The target is the bacterial PTS lactose transporter subunit IIB.

Target sequence: MKIMVVCGNGLGSSFIMELNVKKALKELGKTAEVDHTDLTSAKSVQADIFIGAADIMSQLEDGKRTIINLENMMSIPEIKSKLEPHLA

Starting binder sequence: SRREFRRFLRLWIMILEAALRDPEYRALLKRIIAVDVEYALRVGPRELRREAARLRRYAERYPADSPRLSREARRFARFLRRQL

The predicted pose of the binder on its target:
């Protein structure tokens, strides 16, 4: 399973968000490949889940991708709750 | 737009404070500063550019766990809060 963190350009948030997703997976006892990309590259990248801030993710929505919108990227509980339904 | 700029500032404050508080995020502090300061220097108003340049100089001189870099990052975060 591959999880792609999608961030806007020029922001350090991608490093933090990727780390927080990894923390959430560890707390859930799950494993997955986690990586990050910008919005432009995300449109051509293959992943099982795309996760990021709602205003960024709305630009990626095409009805075919699994999109997870985060209200607070610093909330490990939010990330866990939103990821868990998609994890085996 | 002004709304998007304020959102950027709020996010930046959140990220800096997390990096100062949590050792795991602290390891990323210099990378966070490098990316976000470079953006601020390209597009920010004059006062923001001046304060960001100062923070970058500290980030270039001191290690991520330095009390001096920590103090400057906290000062910078307070400056950002005053811009909201």
């Amino acid at each position: 399973m591959k999880i792609m963190v999608v961030c806007g350009n020029g922001l350090g948030s991608s490093f933090i968000m990727e780390l927080n997703v990894k923390k959430a997976l560890k707390e859930l006892g799950k494993t997955a490949e986690v990586d990050h990309t910008d919005l432009t590259s995300a449109k051509s990248v293959q992943a099982d889940i795309f996760i990021g801030a709602a205003d960024i993710m709305s630009q990626l929505e095409d009805g075919k991708r699994t999109i997870i919108n985060l209200e607070n990227m610093m909330s490990i509980p939010e990330i866990k709750s939103k990821l868990e339904p998609h994890l085996a | 737009s002004r709304r998007e700029f304020r959102r950027f500032l709020r996010l930046w404050i959140m990220i800096l404070e997390a990096a100062l508080r949590d050792p795991e995020y602290r390891a990323l502090l210099k990378r966070i500063i490098a990316v976000d300061v470079e953006y601020a220097l390209r597009v920010g108003p004059r006062e923001l550019r001046r304060e960001a340049a100062r923070l970058r100089r500290y980030a270039e001189r001191y290690p991520a766990d330095s009390p001096r870099l920590s103090r400057e990052a906290r000062r910078f975060a307070r400056f950002l809060r005053r811009q909201l």

All structures here are computed rather than measured, as is every verdict on whether a change strengthens, weakens or preserves binding.

What happens when the starting binder, our first baseline, takes the swaps L11F, R31H and D36E? Predicted affinity falls. In the baseline, the binder's Leu11 rests against the target's Met73 and Arg31 against its Phe15, while Asp36 touches the target's Leu11 and hydrogen-bonds to its Gly12 backbone. The longer glutamate may overshoot that bond, but the mutant cannot be placed reliably on the target, so the cause stays open.

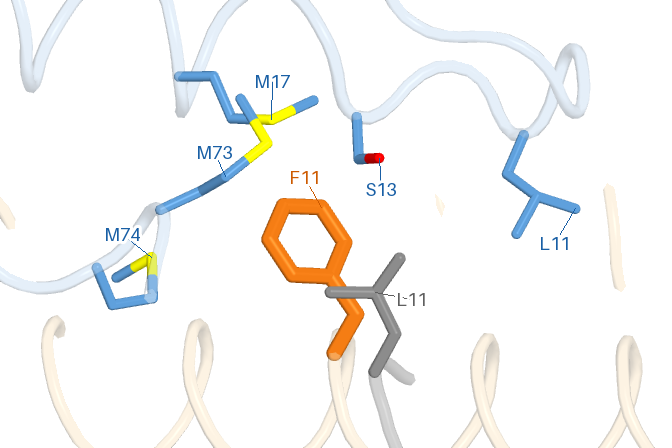
L11F near the target's Ser13, Met73 and Met74, with the old side chain gray, the new one orange and target residues blue. Here and below, any dashes link polar atoms that lie close in one sampled model; some don't hold up in repeat predictions, and the text doesn't count them.

How does the binder fare with A18E and E24M? Computed binding goes down. Ala18 only grazes the target's Met74, whereas Glu24 lies against the target's Leu19 and forms a salt bridge with its Lys23. Methionine cannot supply that charge pairing, though without a dependable model of the complex, neither swap can be singled out.

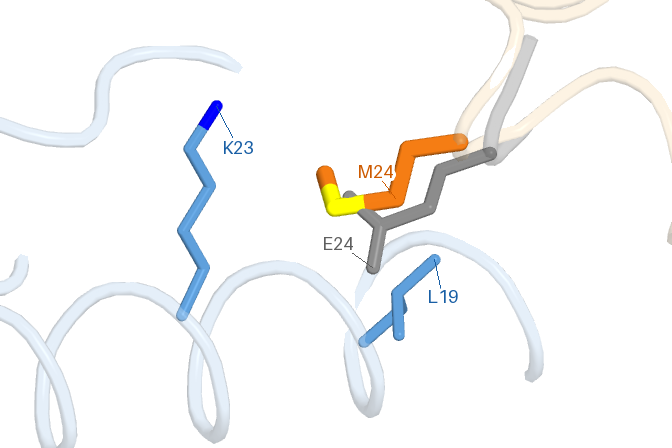
E24M beside the target's Leu19 and Lys23.

What about L11S, Y25D and V35I together? The combination is expected to hurt, and its position on the target is uncertain. Tyr25, in the binder's second helix, spans the target's Ile16, Leu19, Asn20, Lys23 and Met74 and hydrogen-bonds to Asn20. A short, charged aspartate probably cannot cover that largely greasy patch. The other swaps shrink the side chain touching the target's Met73 and enlarge the one facing its Gly10 to Gly12 and Phe15.

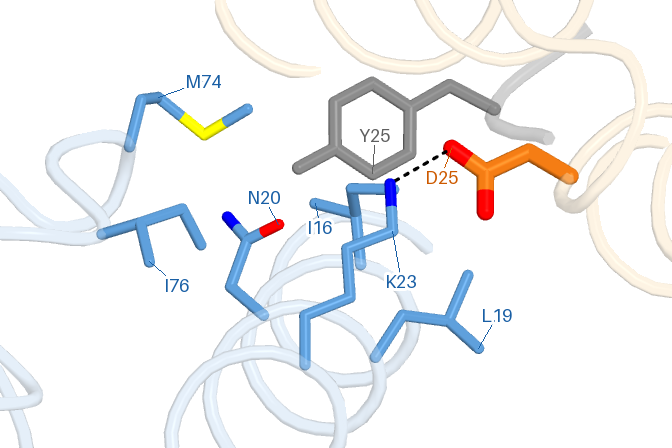
Y25D among the target's Ile16, Leu19, Asn20, Lys23 and Met74.

Where do R7H, L28I and D36H lead? Predicted affinity drops, and no convincing complex emerges. Arg7, in the binder's first helix, forms a salt bridge with the target's Asp55, which a shorter, mostly neutral histidine is unlikely to keep. The other swaps change the shape resting on the target's Phe15 and Ile16 and replace the aspartate bonded to its Gly12.

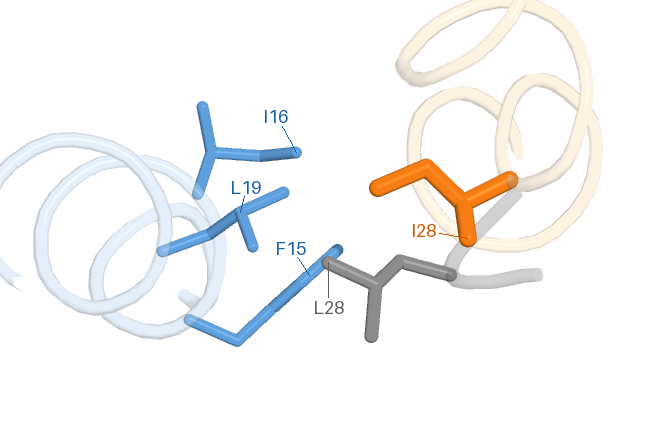
L28I next to the target's Phe15, Ile16 and Leu19.

What comes of combining I15S, E24M and R31E? Computed binding goes up, and this mutant becomes the baseline. Where Ile15 touched the target's Ser13, Ile16 and Met73, Ser15 meets only Ser13. Met24 still lies along the target's Leu19 and Lys23, and Glu31 keeps the contact with its Phe15. The salt bridges from binder positions 22 and 24 to Lys23 disappear, while Ile32 gains a contact with the target's Gly12.

The lost contacts do not explain a gain, though a smaller residue at 15 may let the helices settle differently. E24M has now appeared on both sides of the ledger, a reminder that a swap's companions matter.

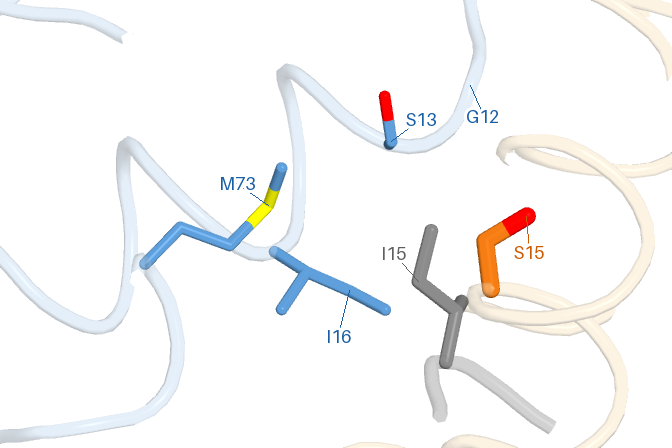
I15S near the target's Gly12, Ser13, Ile16 and Met73.

How does this baseline respond to F8Y, L11F and A18P? Predicted affinity falls sharply, with no trustworthy placement. In the baseline, Phe8 has no consistent target contact, the binder's Leu11 now touches the target's Ser13, and Ala18 brushes its Ile16 and Met74. Proline lacks the backbone hydrogen a helix needs, so it may distort the first helix, and the ring at 11 could add crowding.

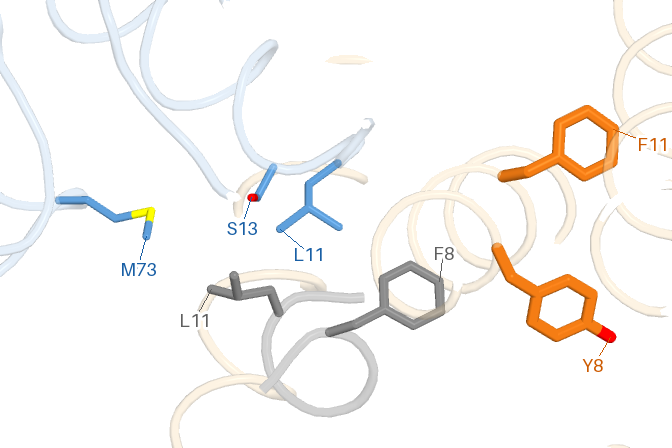
F8Y and L11F, overlaid on the baseline's pose, near the target's Leu11, Ser13 and Met73.

What if the swaps are F8L, A18F and L28E? They are expected to hurt badly, and the binding arrangement is unresolved. Leu28 covers the target's hydrophobic Phe15 and Ile16, where a glutamate could be costly to shield from water. Phenylalanine may also be too bulky at 18, while Phe8 has no regular target contact to lose.

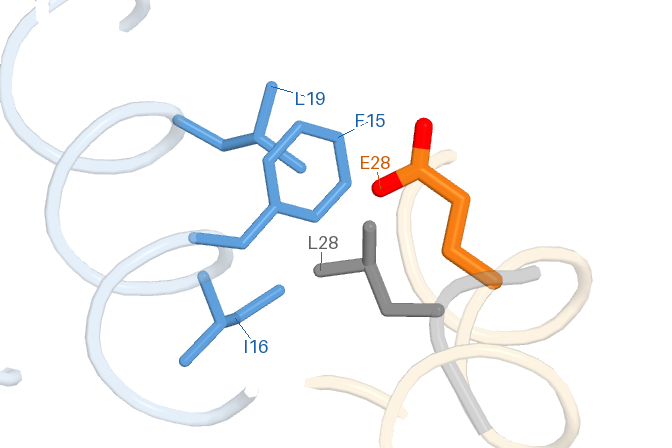
L28E facing the target's Phe15, Ile16 and Leu19.

What is the effect of M14E with D36F? Computed binding goes far down. The binder's Met14 nestles against the target's Met73 and Met74, a pairing of flexible nonpolar chains that glutamate would imitate poorly. Phenylalanine's side chain cannot make Asp36's hydrogen bond to the target's Gly12. Either loss could matter, but the model is too uncertain to show new contacts.

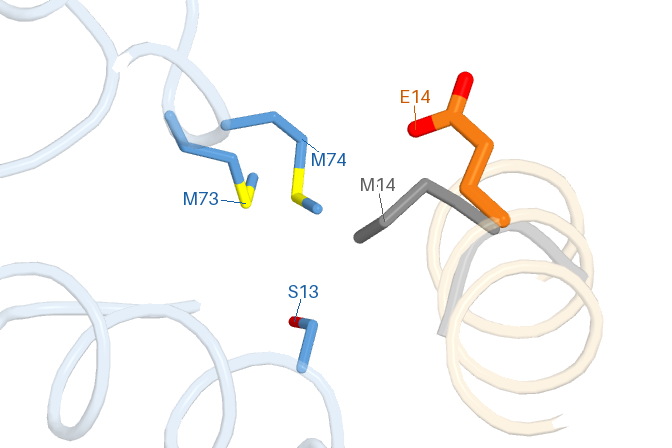
M14E, superimposed on the baseline's pose, by the target's Ser13, Met73 and Met74.

How do Y25H, E31V and I32V play out? The predicted loss of affinity is large, and the mutant finds no well-defined seat. Histidine keeps a ring at 25 but has less reach toward the target's Asn20. The valines shorten the side chains that meet the target's Phe15 and its Gly12 and Ile16, so the second helix may lose its fit at several points.

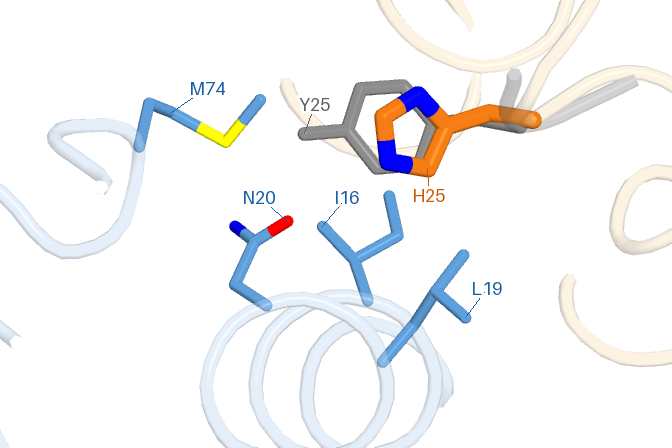
Y25H, laid over the baseline's pose, with the target's Ile16, Leu19, Asn20 and Met74.

What follows from M14S and Y39M? Predicted affinity drops steeply. Serine is probably too short to reach the target's Met73 and Met74, and methionine removes the ring that Tyr39 sets against the target's loop residue Asn9. These are inferences from the baseline, since the mutant's own contacts cannot be established.

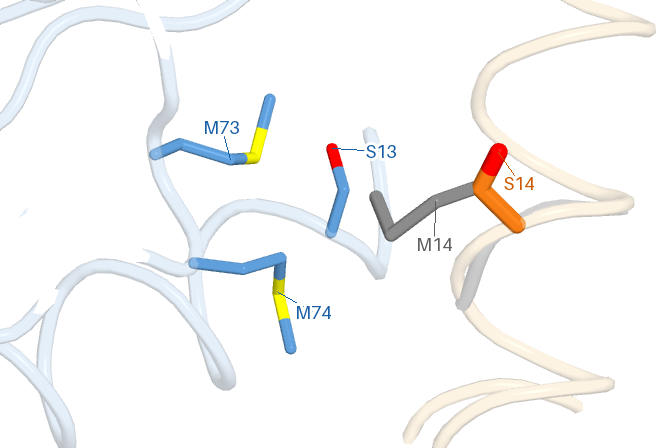
M14S, overlaid on the baseline's pose, near the target's Ser13, Met73 and Met74.

What do F8A, L11V and M24D do together? Computed binding goes down. Ala8, like the phenylalanine before it, makes no lasting contact, and Val11 still touches the target's Ser13. Asp24 forms a salt bridge with the target's Lys23 but lets go of its Leu19, and the contact with its Gly12 passes from Ile32 to Val35. Restoring a charge pair is thus not enough to improve the prediction here.

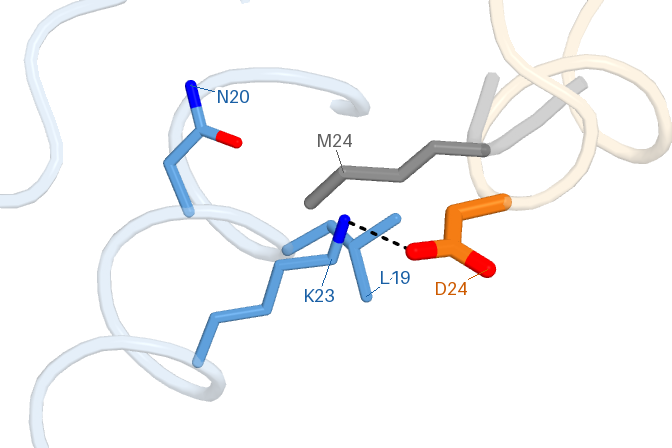
M24D beside the target's Leu19, Asn20 and Lys23.

What happens with two glutamines, F8Q and Y39Q? The pair is expected to hurt greatly, leaving no credible bound arrangement. Gln39 lacks the flat ring that lay against the target's Asn9. Phe8 has no stable target contact in this baseline, so contacts would not explain any harm from replacing it.

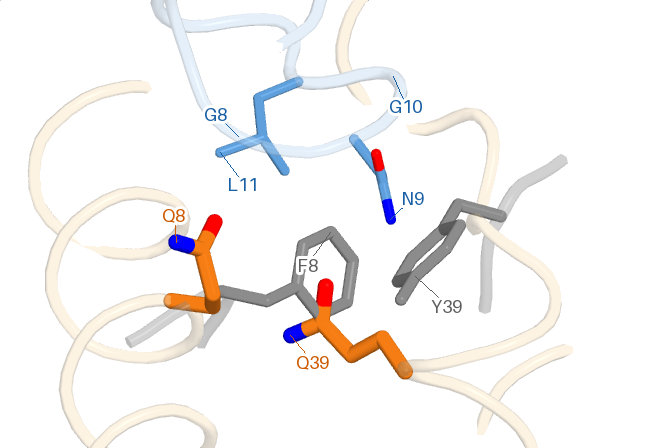
Y39Q and F8Q, superimposed on the baseline's pose, around the target's Asn9, Gly10 and Leu11.

How about A18S, Y25L and D36R? Computed binding falls a long way, and the binder's placement is doubtful. Leucine keeps position 25 hydrophobic but cannot hydrogen-bond to the target's Asn20. Arginine puts a long positive side chain where a short negative one met the target's Gly12 backbone. Ser18 alters only a glancing contact, making it the less obvious suspect.

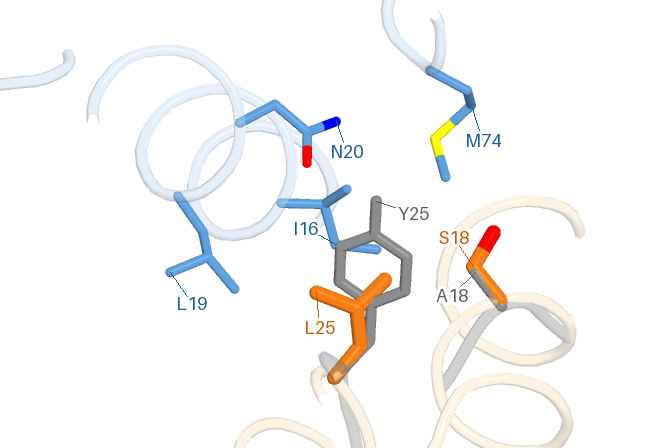
Y25L and A18S, laid over the baseline's pose, with the target's Ile16, Leu19, Asn20 and Met74.

What is the result of S15D, M24E and Y25F? Predicted affinity falls markedly, with no reliable complex to inspect. Phenylalanine keeps the ring at 25 but lacks the hydroxyl, the likely link to the target's Asn20. This is no clean test of that hydroxyl, because Asp15 also brings a charge beside the target's Ser13 and Glu24 restores the original acid near its Lys23.

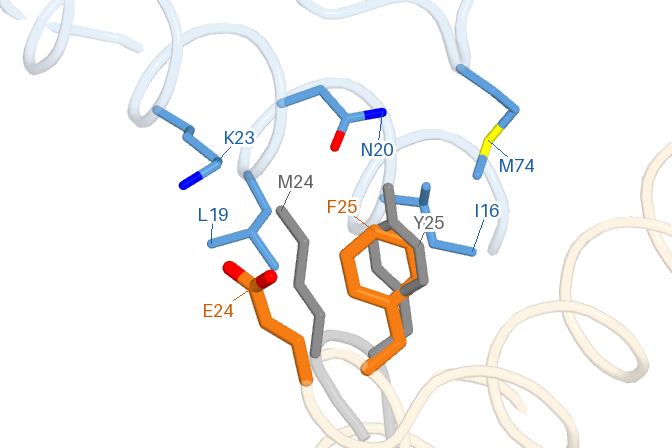
Y25F and M24E, overlaid on the baseline's pose, by the target's Leu19, Asn20, Lys23 and Met74.

Where do S15V, M24L and E31N leave the binder? Its computed binding is much weaker and its docking uncertain. Valine adds branched bulk against the target's Ser13. Leucine and asparagine have less reach than the side chains lying on the target's Leu19 and Lys23 and on its Phe15. The changes look mild, and the old contacts offer no clear explanation for so large a drop.

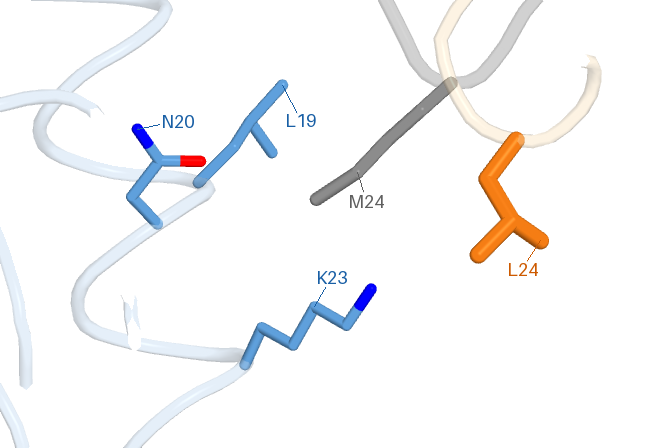
M24L near the target's Leu19, Asn20 and Lys23.

What about the all-hydrophobic set M24L, I32V and V35L? It is expected to hurt severely, and no settled complex is found. Alongside the leucine facing the target's Lys23, Val32 offers less surface to its Gly12 and Ile16, and Leu35 adds bulk where valine met its Leu11 and Phe15. Shape may matter here as much as greasiness.

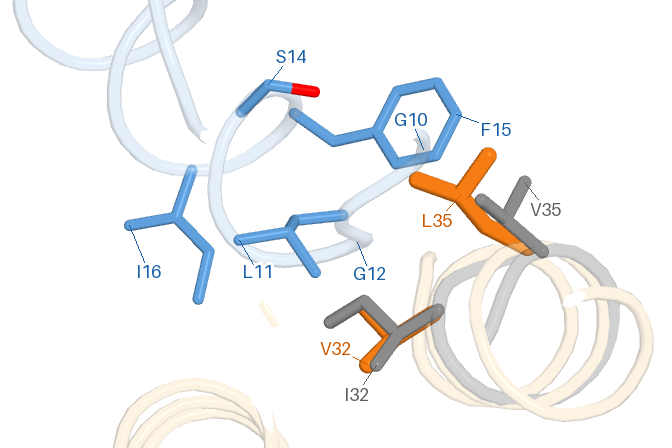
V35L and I32V, superimposed on the baseline's pose, against the target's Leu11, Gly12, Phe15 and Ile16.

How do S15Q and Y25M fare as a pair? Predicted affinity plunges, and the mutant's position cannot be pinned down. Glutamine needs more room than serine beside the target's Ser13, and methionine has neither tyrosine's ring nor its hydroxyl for the patch around the target's Asn20. Every mutant so far that replaces Tyr25 has lost ground, though always with other swaps present.

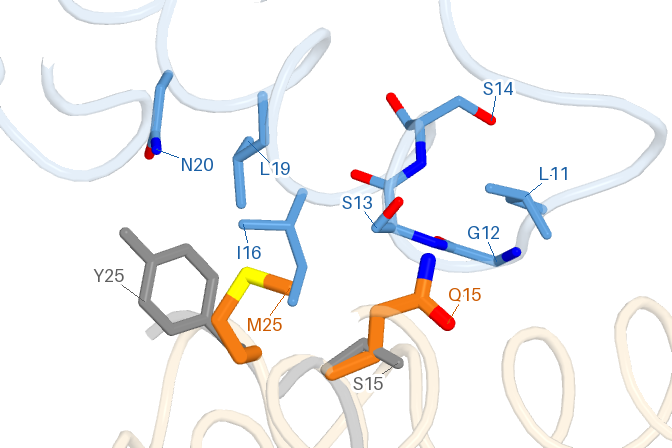
Y25M and S15Q, laid over the baseline's pose, near the target's Ser13, Ile16, Leu19 and Asn20.

What happens with L11D and L28V? Computed binding rises, and both swaps pass into a new baseline. Asp11 only skims the target's Ser13, which leucine had pressed against. Val28 keeps the target's Phe15 and trades its Ile16 for Leu19. Meanwhile Ile32 picks up Phe15 and Met24 releases Leu19. The gain may come from this repacking along the target's helix, but the two swaps cannot be separated.

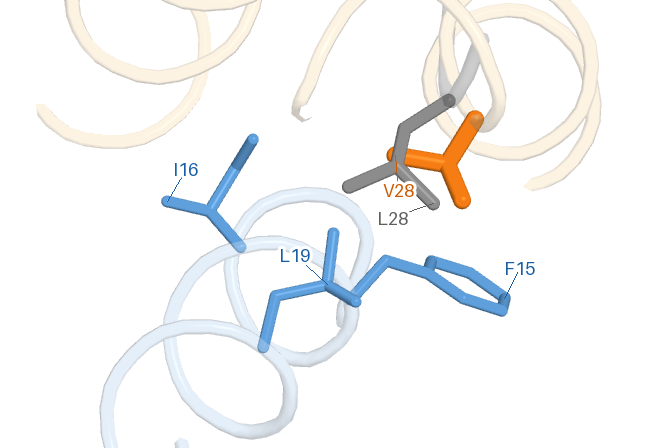
L28V against the target's Phe15, Ile16 and Leu19.

What do A18E, V35A and R81K bring? They are expected to help, and all are kept. Glu18 lies against the target's Met74, which alanine only brushed, presumably using the nonpolar stem of its side chain. Ala35 keeps the target's Leu11 but gives up its Phe15, and Asp36 gains a contact with its Gly10, perhaps because less bulk lets the helix approach the loop. Position 81, in the fourth helix, has no persistent target contact before or after. A18E was earlier part of a losing mutant, so its value may depend on its surroundings.

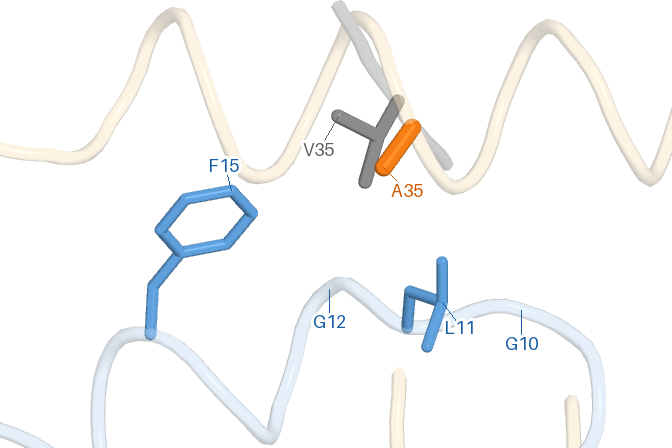
V35A by the target's Gly10, Leu11, Gly12 and Phe15.

That mutant is the best design overall, carrying L11D, I15S, A18E, E24M, L28V, R31E, V35A and R81K. Its predicted binding is far better than the starting binder's, and its interface is modelled with confidence.

Final binder sequence: SRREFRRFLRDWIMSLEEALRDPMYRAVLKEIIAADVEYALRVGPRELRREAARLRRYAERYPADSPRLSREARRFARFLKRQL

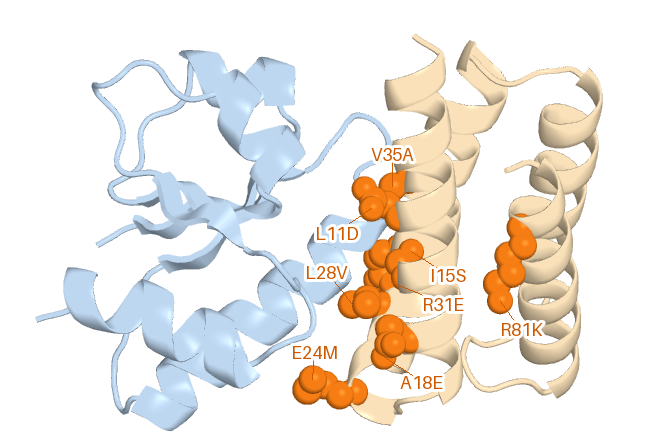
The whole final complex, with the target pale blue, the binder pale orange and side chains that differ from the start as orange spheres.

For this target, the predictions favor a binder whose second helix covers the hydrophobic patch of Phe15, Ile16 and Leu19 and anchors at the neighboring loop. At binder position 25 they favor tyrosine, whose ring covers the target's Ile16, Leu19 and Met74 while it hydrogen-bonds to Asn20. At 36 they favor a short aspartate bonded to the target's Gly12 backbone, and at 39 a tyrosine that rests on its Asn9 and Gly10 and hydrogen-bonds to Asn9. Between these anchors, modest nonpolar side chains fit: valine at 28, isoleucine at 32 and alanine at 35. Met24 and Glu31 lie along the target's Lys23 and Phe15, respectively.

On the first helix, the favored design pairs Arg7 with the target's Asp55, sets Phe8 on its Gly10, places a small serine at 15 against its Ser13 and extends Glu18 to its Met74. A salt bridge to the target's Lys23 appears dispensable. The predictions argue against replacing the binder's Tyr25, Asp36, Tyr39 or Met14, shortening Ile32, adding bulk at 11 or 35, and putting a charge at 28 or a proline at 18. Since swaps always came in groups, each of these preferences is an inference from recurring patterns and modelled contacts.